Student: The target is an ABM domain-containing protein from a Marinimicrobia bacterium: MALANTPKPPYYAVIFTSQHTGKEKEEYGRTSAKMVDLANKQPGFLGVDSVRDESGKGITSVYWKDKESIDAWRNHPKHKKVKKRGRAIWYENYFLRIAKVEKDYGKI

The starting binder is a nanobody, numbered sequentially along its chain: QVQLVESGGGLVQAEGSLRLSCLVSGDVSNMYLIGWYRQAPGKQREFVARIDFFGLIDYADSVRGRFTISKDNSKKTLYLQMGSLQPEDTAVYYCRLYSGDEYWGQGTQVTVSS

Backbone model:
């Protein structure tokens, strides 16, 4: 997965940290791929960065144009259903942070 | 049009090693789910290894500890490092990509002689 190439700030980052249970890895992989594809088609989606180590600990940052886009995605029926399954089966622990990105720089 | 091209197959003696590559080309924006499958003569295609979008790796039990999957997103390339190869690893190895649609490569032959 290539590094996200976001537009100039400001924009928002939704940072999801989690510990995967190791359960249902194939179903998780297919479902998560479908959700990223759906998110990529949502208004205000700007990109995503994600890593997960061999122990199942991971960080995913999803970038959005504005808070309205984040709220719309949070309330999307398909996303809500998948999140419920994640809480029940796929994630042992997780935490979500929403931050405004006021500056960025680097080499992409 | 998306194309997957495998390379790195060949003939190798038992206990040997090979490294397979899969180059993803064409109009693809994200490699959401990518992995390796194999098909031996007279058998059904079977799962070998997979990396999902979030980086979670899974292996078939038969190859765990001997094979290592990795990817390079900047080069759009998937790798399979195969060690401690045995005759039962002889198969055509296929690269598989999910990126909104499902894509398969044409395969690369791996032959392990005793």
């Amino acid at each position: 997965m290539a590094l996200a190439n976001t537009p100039k700030p400001p924009y928002y980052a939704v940072i999801f940290t989690s510990q995967h249970t190791g359960k249902e890895k194939e179903e998780y992989g297919r479902t998560s791929a479908k959700m990223v594809d759906l998110a990529n088609k949502q208004p205000g989606f700007l990109g995503v960065d994600s890593v997960r180590d061999e122990s199942g600990k991971g960080i995913t940052s999803v970038y959005w144009k504005d808070k309205e886009s984040i709220d719309a995605w949070r309330n999307h029926p398909k996303h809500k259903k998948v999140k419920k399954r994640g809480r029940a089966i796929w994630y042992e622990n997780y935490f979500l942070r929403i931050a405004k990105v006021e500056k960025d720089y680097g080499k992409i | 049009q998306v194309q997957l091209v495998e390379s790195g197959g060949g003939l190798v003696q038992a206990e040997g090693s090979l490294r397979l590559s899969c180059l993803v080309s064409g109009d693809v924006s994200n490699m959401y789910l990518i992995g390796w499958y194999r098909q031996a003569p007279g058998k059904q295609r079977e799962f070998v290894a997979r990396i999902d979008f979030f980086g979670l790796i899974d292996y078939a039990d038969s190859v765990r500890g001997r094979f290592t999957i990795s990817k390079d997103n900047s080069k759009k390339t998937l790798y399979l490092q195969m060690g401690s190869l045995q005759p039962e690893d002889t198969a055509v190895y296929y690269c598989r990509l999910y990126s909104g649609d499902e894509y398969w490569g044409q395969g690369t032959q791996v032959t392990v002689s005793s």

How does it sit?

Tutor: It leans mostly on CDR2. The binder's Phe53, Phe54 and Leu56 lie where a target helix meets neighboring strands, and Phe54 pairs its backbone with the target's Arg52. The binder's Tyr32 and Leu33 in CDR1 and Tyr98 in CDR3 rest along the helix, while Asp58 in CDR2 touches the target's Lys25. All structures and binding changes here come from computer prediction, not measurement.

Student: What happens with phenylalanine in place of the binder's Tyr32 and tyrosine in place of Phe54?

Tutor: The variant is predicted to bind far worse. Tyr32 originally covers the target's Ala33, Val36 and Asp37, and Phe54 nestles among its Tyr28, Ser32, Val36, Ser50 and Thr60. One ring loses a hydroxyl and the other gains one, but no reliable pose emerges to show which matters.

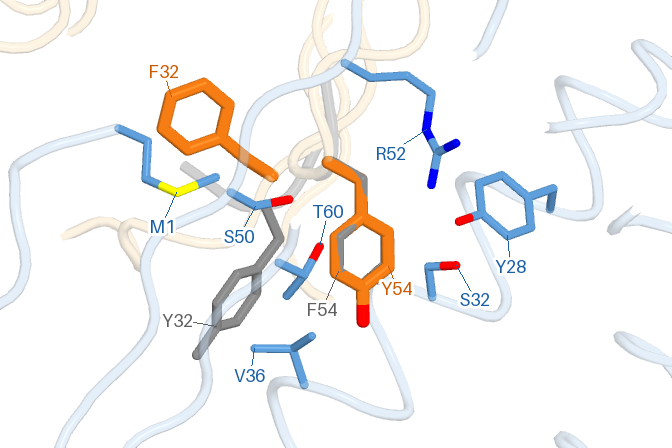
Phenylalanine at binder position 32 and tyrosine at 54 near the target's Tyr28, Val36 and Ser50, with old side chains gray, new ones orange and target residues blue. Each close-up shows one of several predicted models, with close polar atoms joined by dashes; a bond that most other predictions lack is treated as absent in the text.

Student: And tyrosine in place of Phe53, with glutamine in place of Phe54?

Tutor: This pair outperforms the start in silico and becomes the working design. Gln54 keeps the backbone pairing and adds hydrogen bonds to the target's Tyr28, Ser50, Arg52 and Thr60, so an amide seems suited to this hydroxyl-rich site. Tyr53 retains the target's Met1 and Val36, trading Val48 for Ser32, Ala33 and Ser50. This comparison cannot divide the credit.

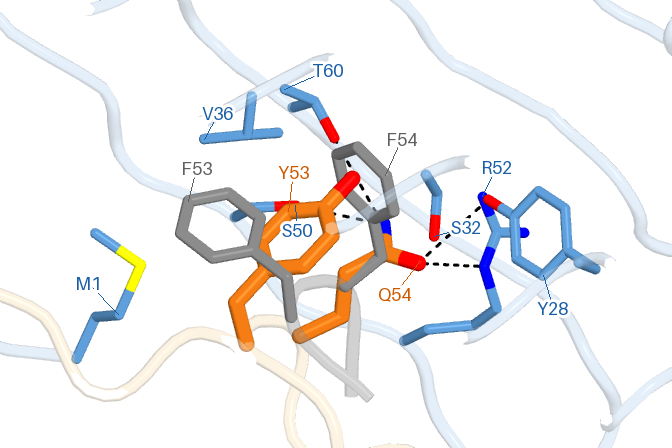
Tyrosine at binder position 53 and glutamine at 54, with the target's Tyr28, Ser50, Arg52 and Thr60.

Student: What about tyrosine in place of Asp58 and phenylalanine in place of Tyr98?

Tutor: Together they are computed to be highly unfavorable. In the working design, Asp58 forms a salt bridge with the target's Lys25, and Tyr98 hydrogen-bonds to its Asp37. The mutations remove the groups needed for both, and the variant cannot be placed with confidence.

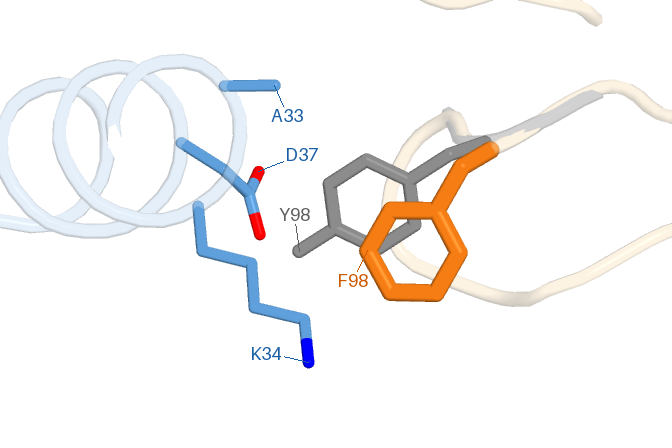
Phenylalanine at binder position 98, overlaid on the earlier pose, near the target's Ala33, Lys34 and Asp37.

Student: How does tryptophan in place of Leu56 fare?

Tutor: It is predicted to strengthen binding, and it is carried forward. Leucine touches the target's Tyr28 and Arg52. Tryptophan keeps those, reaches its His20, Lys25 and Gly56, and hydrogen-bonds to the backbone of its Asp53. A broad ring with a hydrogen-bond donor appears to fill this space more completely.

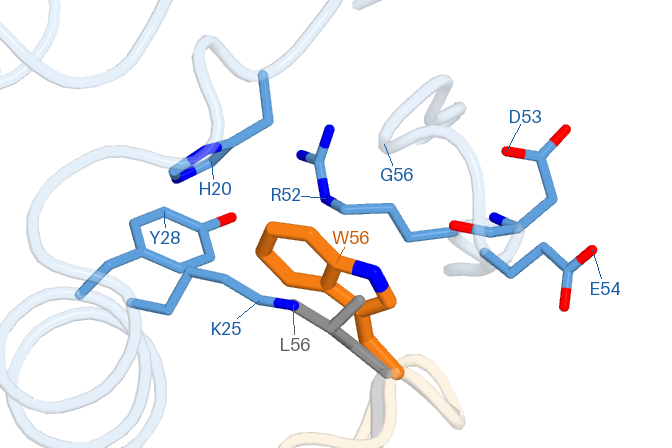
Tryptophan at binder position 56 among the target's His20, Lys25, Tyr28, Arg52 and Asp53.

Student: And leucine in place of Gly55, next door?

Tutor: That is predicted to be neutral, so the working design keeps glycine. Either residue only grazes the target's Arg52, which suggests the added side chain finds little to hold.

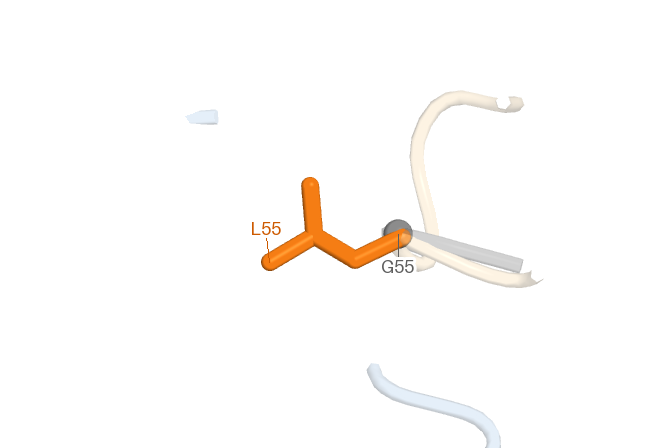
Leucine at binder position 55, with no target residue near enough to draw.

Student: Suppose we have leucine in place of Tyr53 and glycine in place of Asp58?

Tutor: Predicted binding weakens sharply. The ring lying against the target's Met1, Ser32, Ala33, Val36 and Ser50 is gone, as is the charge paired with its Lys25. Either loss could be responsible, and there is no dependable pose to inspect.

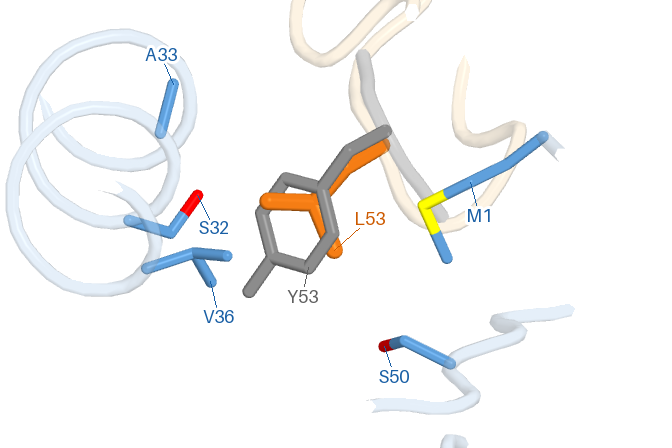
Leucine at binder position 53 near the target's Met1, Ser32, Ala33, Val36 and Ser50.

Student: What of glutamate in place of Leu33, proline in place of Arg50 and glutamate in place of Tyr98?

Tutor: This variant underperforms badly in silico, with its placement uncertain. Before mutation, Leu33 rests on the target's Gly29 and Arg30, and the binder's Arg50 on its Glu26. Proline could distort the binder's strand, and Glu98 might repel the target's Asp37, but these are inferences.

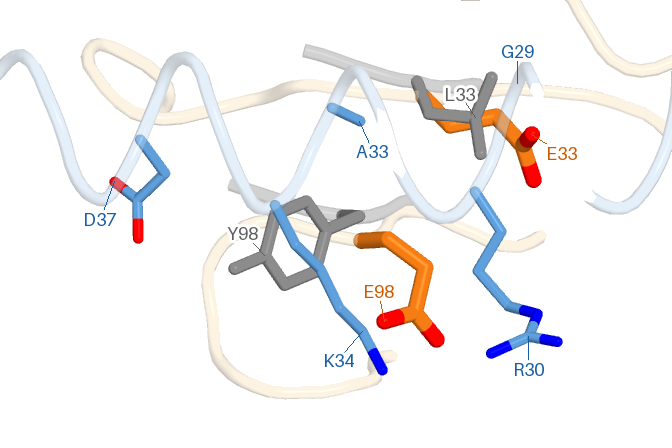
Glutamates at binder positions 33 and 98, overlaid on the earlier pose, near the target's Gly29, Arg30 and Asp37.

Student: How about phenylalanine in place of both Tyr53 and Gln54, and glycine in place of Trp56?

Tutor: The combination is predicted to be strongly deleterious, and no trustworthy pose results. It gives up Gln54's side-chain hydrogen bonds and Trp56's whole ring. The starting design accommodates both phenylalanines, so I suspect the emptied position 56 contributes.

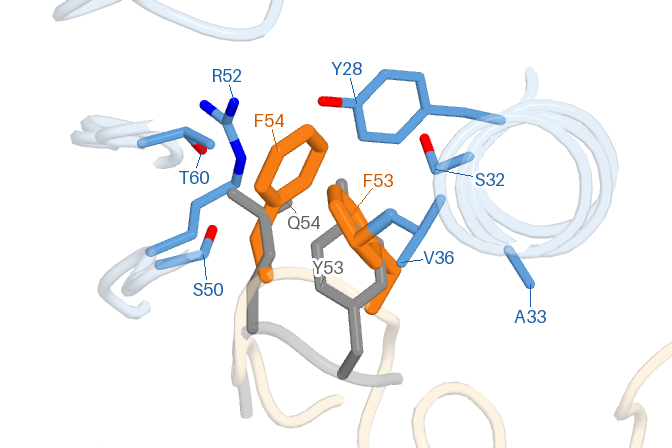
Phenylalanines at binder positions 53 and 54, with the target's Tyr28, Val36, Ser50 and Thr60.

Student: What does phenylalanine in place of Tyr98 do alone?

Tutor: Predicted binding is about unchanged, and tyrosine stays. Phenylalanine loses the hydrogen bond to the target's Asp37 but still lies against Ala33, Lys34 and Asp37. The hydroxyl looks dispensable, which points to the Asp58 mutation in the earlier pair, although that variant lacks Trp56.

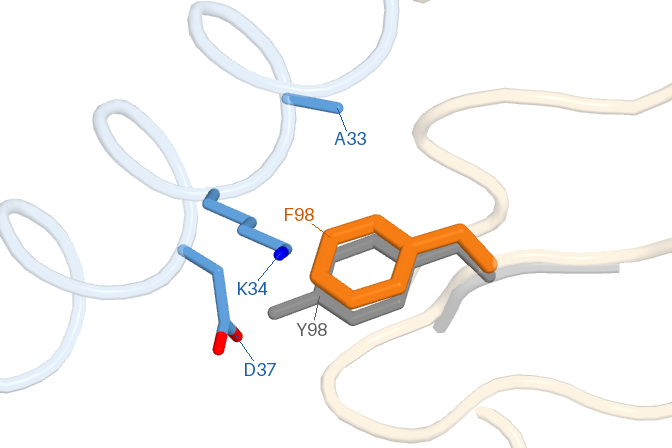
Phenylalanine at binder position 98 beside the target's Ala33, Lys34 and Asp37.

Student: And proline in place of Tyr53, asparagine in place of Asp58 and leucine in place of Tyr98?

Tutor: These are computed to be very unfavorable. The rings facing the target's helix disappear, and asparagine mimics aspartate's shape without its charge for the target's Lys25. With no credible pose, the causes cannot be separated.

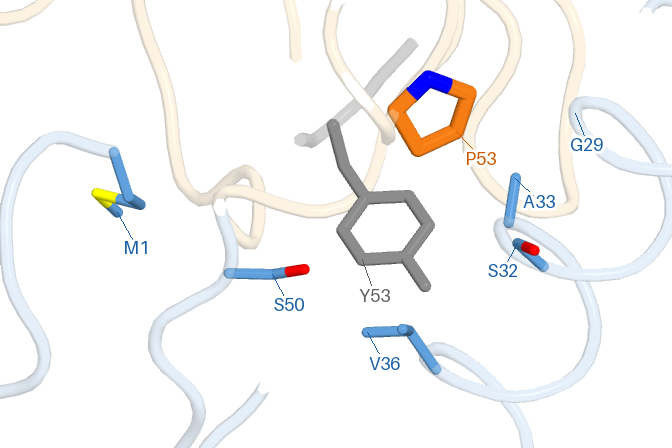
Proline at binder position 53 near the target's Ser32, Ala33 and Val36.

Student: What comes of glycine in place of Leu33 and alanine in place of Tyr98?

Tutor: The variant is predicted to bind much worse and has no well-defined position. Leu33 covers the target's Gly29 and Arg30, and Tyr98 its Ala33 and Lys34, a helical turn along. Such small replacements probably leave that stretch bare.

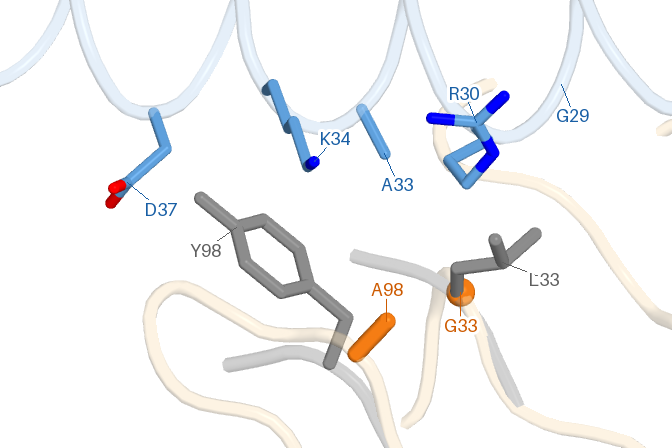
Glycine at binder position 33 and alanine at 98, overlaid on the earlier pose, near the target's Gly29, Arg30, Ala33 and Lys34.

Student: And glutamate in place of Asp52, with serine in place of Asp58?

Tutor: They are predicted to weaken binding greatly. Asp52 skims the target's Tyr28, and the longer glutamate merely brushes more neighbors. Ser58 loses the salt bridge to the target's Lys25, while the binder's Tyr32 and Tyr53 shed some helix contacts. A new salt bridge from the binder's Arg96 to the target's Glu26 apparently cannot compensate.

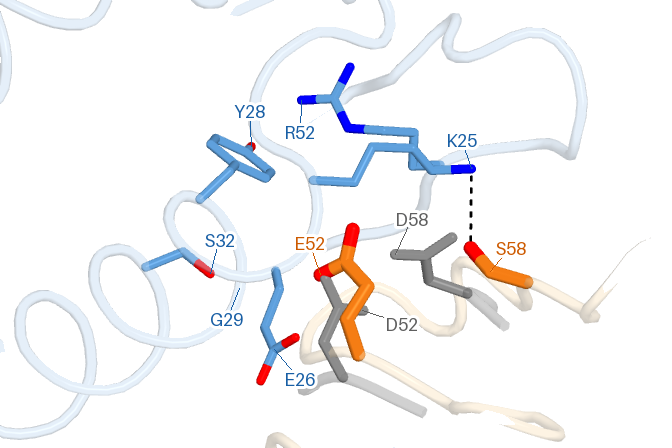
Glutamate at binder position 52 and serine at 58, with the target's Lys25, Tyr28, Gly29 and Arg52.

Student: What about serine in place of Leu33 and leucine in place of Tyr98?

Tutor: This pair falls far short of the working design in silico, and its pose is unresolved. Serine offers little surface to the target's Gly29 and Arg30, and leucine has no flat ring for its Ala33 and Lys34. Reduced helix coverage is plausible, with neither mutation isolated.

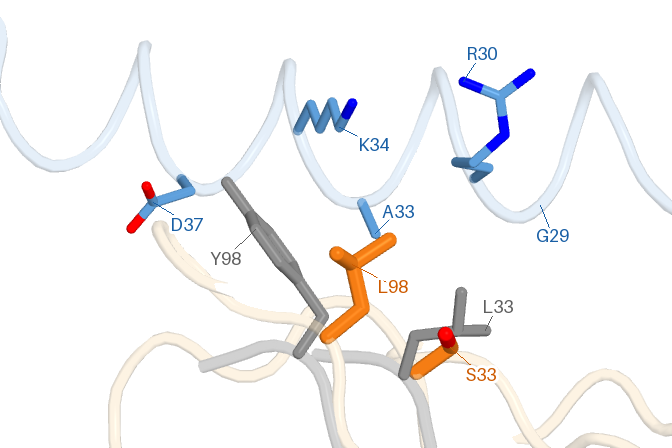
Serine at binder position 33 and leucine at 98, overlaid on the earlier pose, near the target's Gly29, Arg30, Ala33 and Lys34.

Student: How does threonine in place of Tyr53 do?

Tutor: It is predicted to be severely deleterious. Threonine hydrogen-bonds to the target's Ser32 and touches Ala33, but no longer reaches Met1, Val36 or Ser50. The binder's Tyr32 also loses much of its packing. A polar contact seems a poor exchange for the ring's coverage.

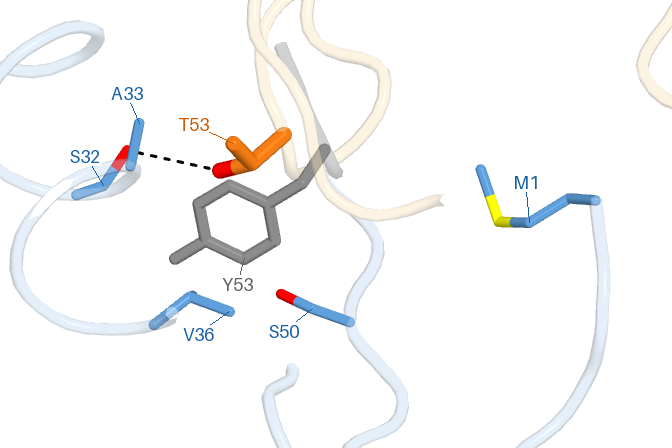
Threonine at binder position 53 near the target's Met1, Ser32, Ala33 and Val36.

Student: And phenylalanine in place of Tyr53?

Tutor: The prediction is neutral, and Tyr53 remains. Phenylalanine meets the same target residues, so the ring appears to matter more than the hydroxyl. That suggests Gln54 supplies the gain in their earlier pairing.

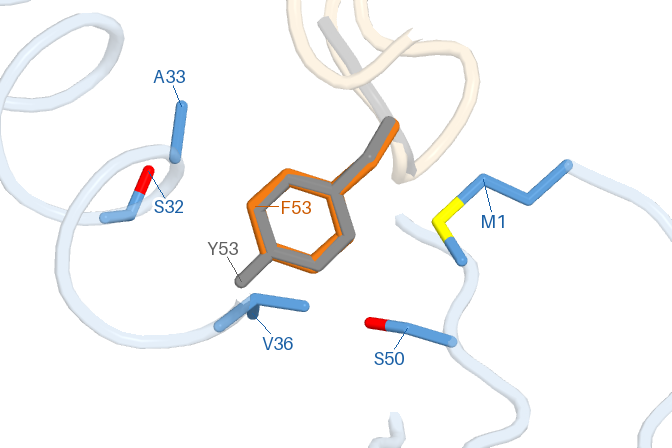
Phenylalanine at binder position 53 with the target's Met1, Ser32, Ala33, Val36 and Ser50.

Student: What happens with glutamine in place of Trp56?

Tutor: It is predicted to bind far worse. Glutamine hydrogen-bonds to the target's backbone at Arg52 and Asp53, but abandons the packing against His20, Lys25, Tyr28 and Gly56. The binder's Gln54 also loses its backbone pairing and its bond to the target's Tyr28. Tryptophan's bulk may help seat the whole loop.

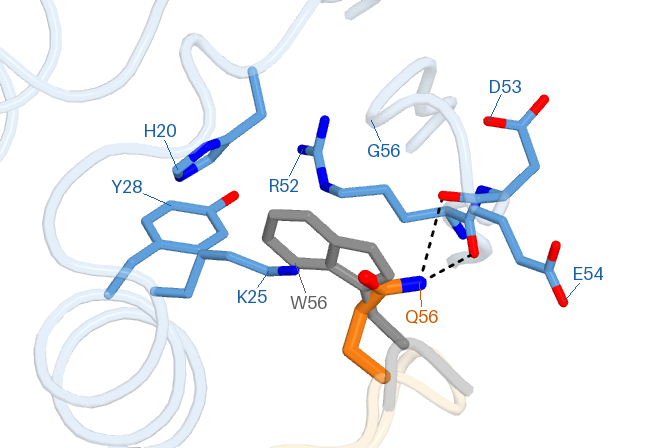
Glutamine at binder position 56 near the target's His20, Tyr28, Arg52 and Asp53.

Student: And phenylalanine in place of Met31, leucine in place of Gly55 and methionine in place of Ile57?

Tutor: The set is predicted to be beneficial, and all three are kept. Met31, in CDR1, has no stable target contact, whereas Phe31 meets the target's Met1, Ala33, Val36, Asp37, Asn40 and Val48, largely taking over from the binder's Tyr32. The binder's Ser29 also gains a hydrogen bond to the target's Asp37, and Arg96 a salt bridge to its Glu26. Leu55 and Met57 make little or no contact, so Phe31 on this largely nonpolar patch is the likeliest contributor, though it is never tested alone.

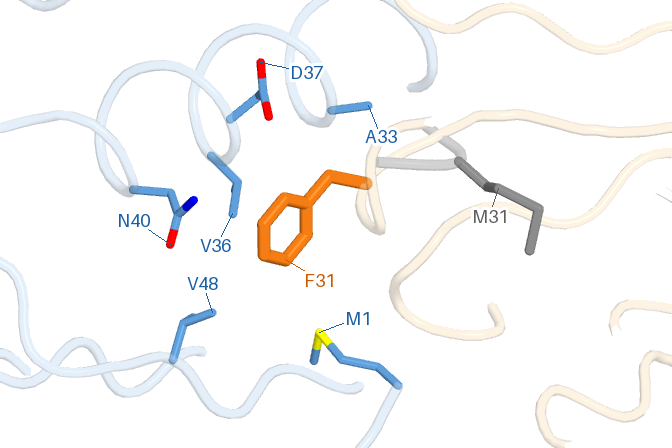
Phenylalanine at binder position 31, with the old binder overlaid on the new pose, among the target's Met1, Val36, Asn40 and Val48.

Student: Which design is best overall?

Tutor: That one, which carries Phe31, Tyr53, Gln54, Leu55, Trp56 and Met57. It is predicted to bind far better than the start, with moderate confidence in the interface: QVQLVESGGGLVQAEGSLRLSCLVSGDVSNFYLIGWYRQAPGKQREFVARIDYQLWMDYADSVRGRFTISKDNSKKTLYLQMGSLQPEDTAVYYCRLYSGDEYWGQGTQVTVSS

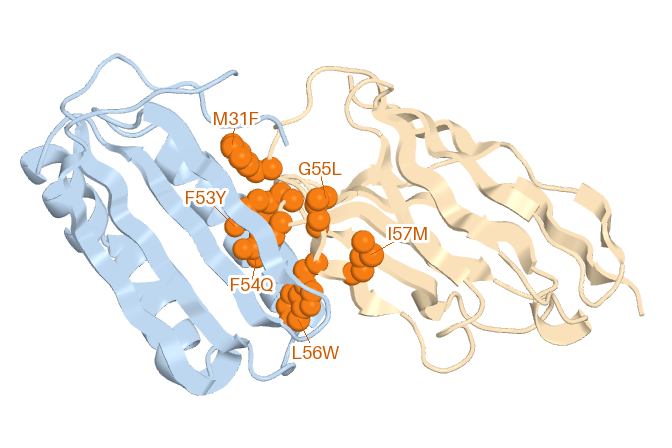
The final complex, with the target pale blue, the binder pale orange and side chains differing from the start as orange spheres.

Student: So what does this target want from a binder?

Tutor: The predictions favor a CDR2 with an aromatic ring at 53 over the target's helix, glutamine at 54 among its Tyr28, Ser50, Arg52 and Thr60, and tryptophan at 56 spanning its His20, Lys25 and Tyr28. A ring at binder position 31 appears to suit the patch around the target's Val36.

They also favor keeping the binder's Asp58 opposite the target's Lys25, and Leu33 and a ring at 98 against the helix, although the losses there all come from combined mutations. The hydroxyls at 53 and 98 look optional, and 55 accepts glycine or leucine. Above all, avoid trading the rings at 53 and 56 for smaller polar side chains, even ones that offer new hydrogen bonds.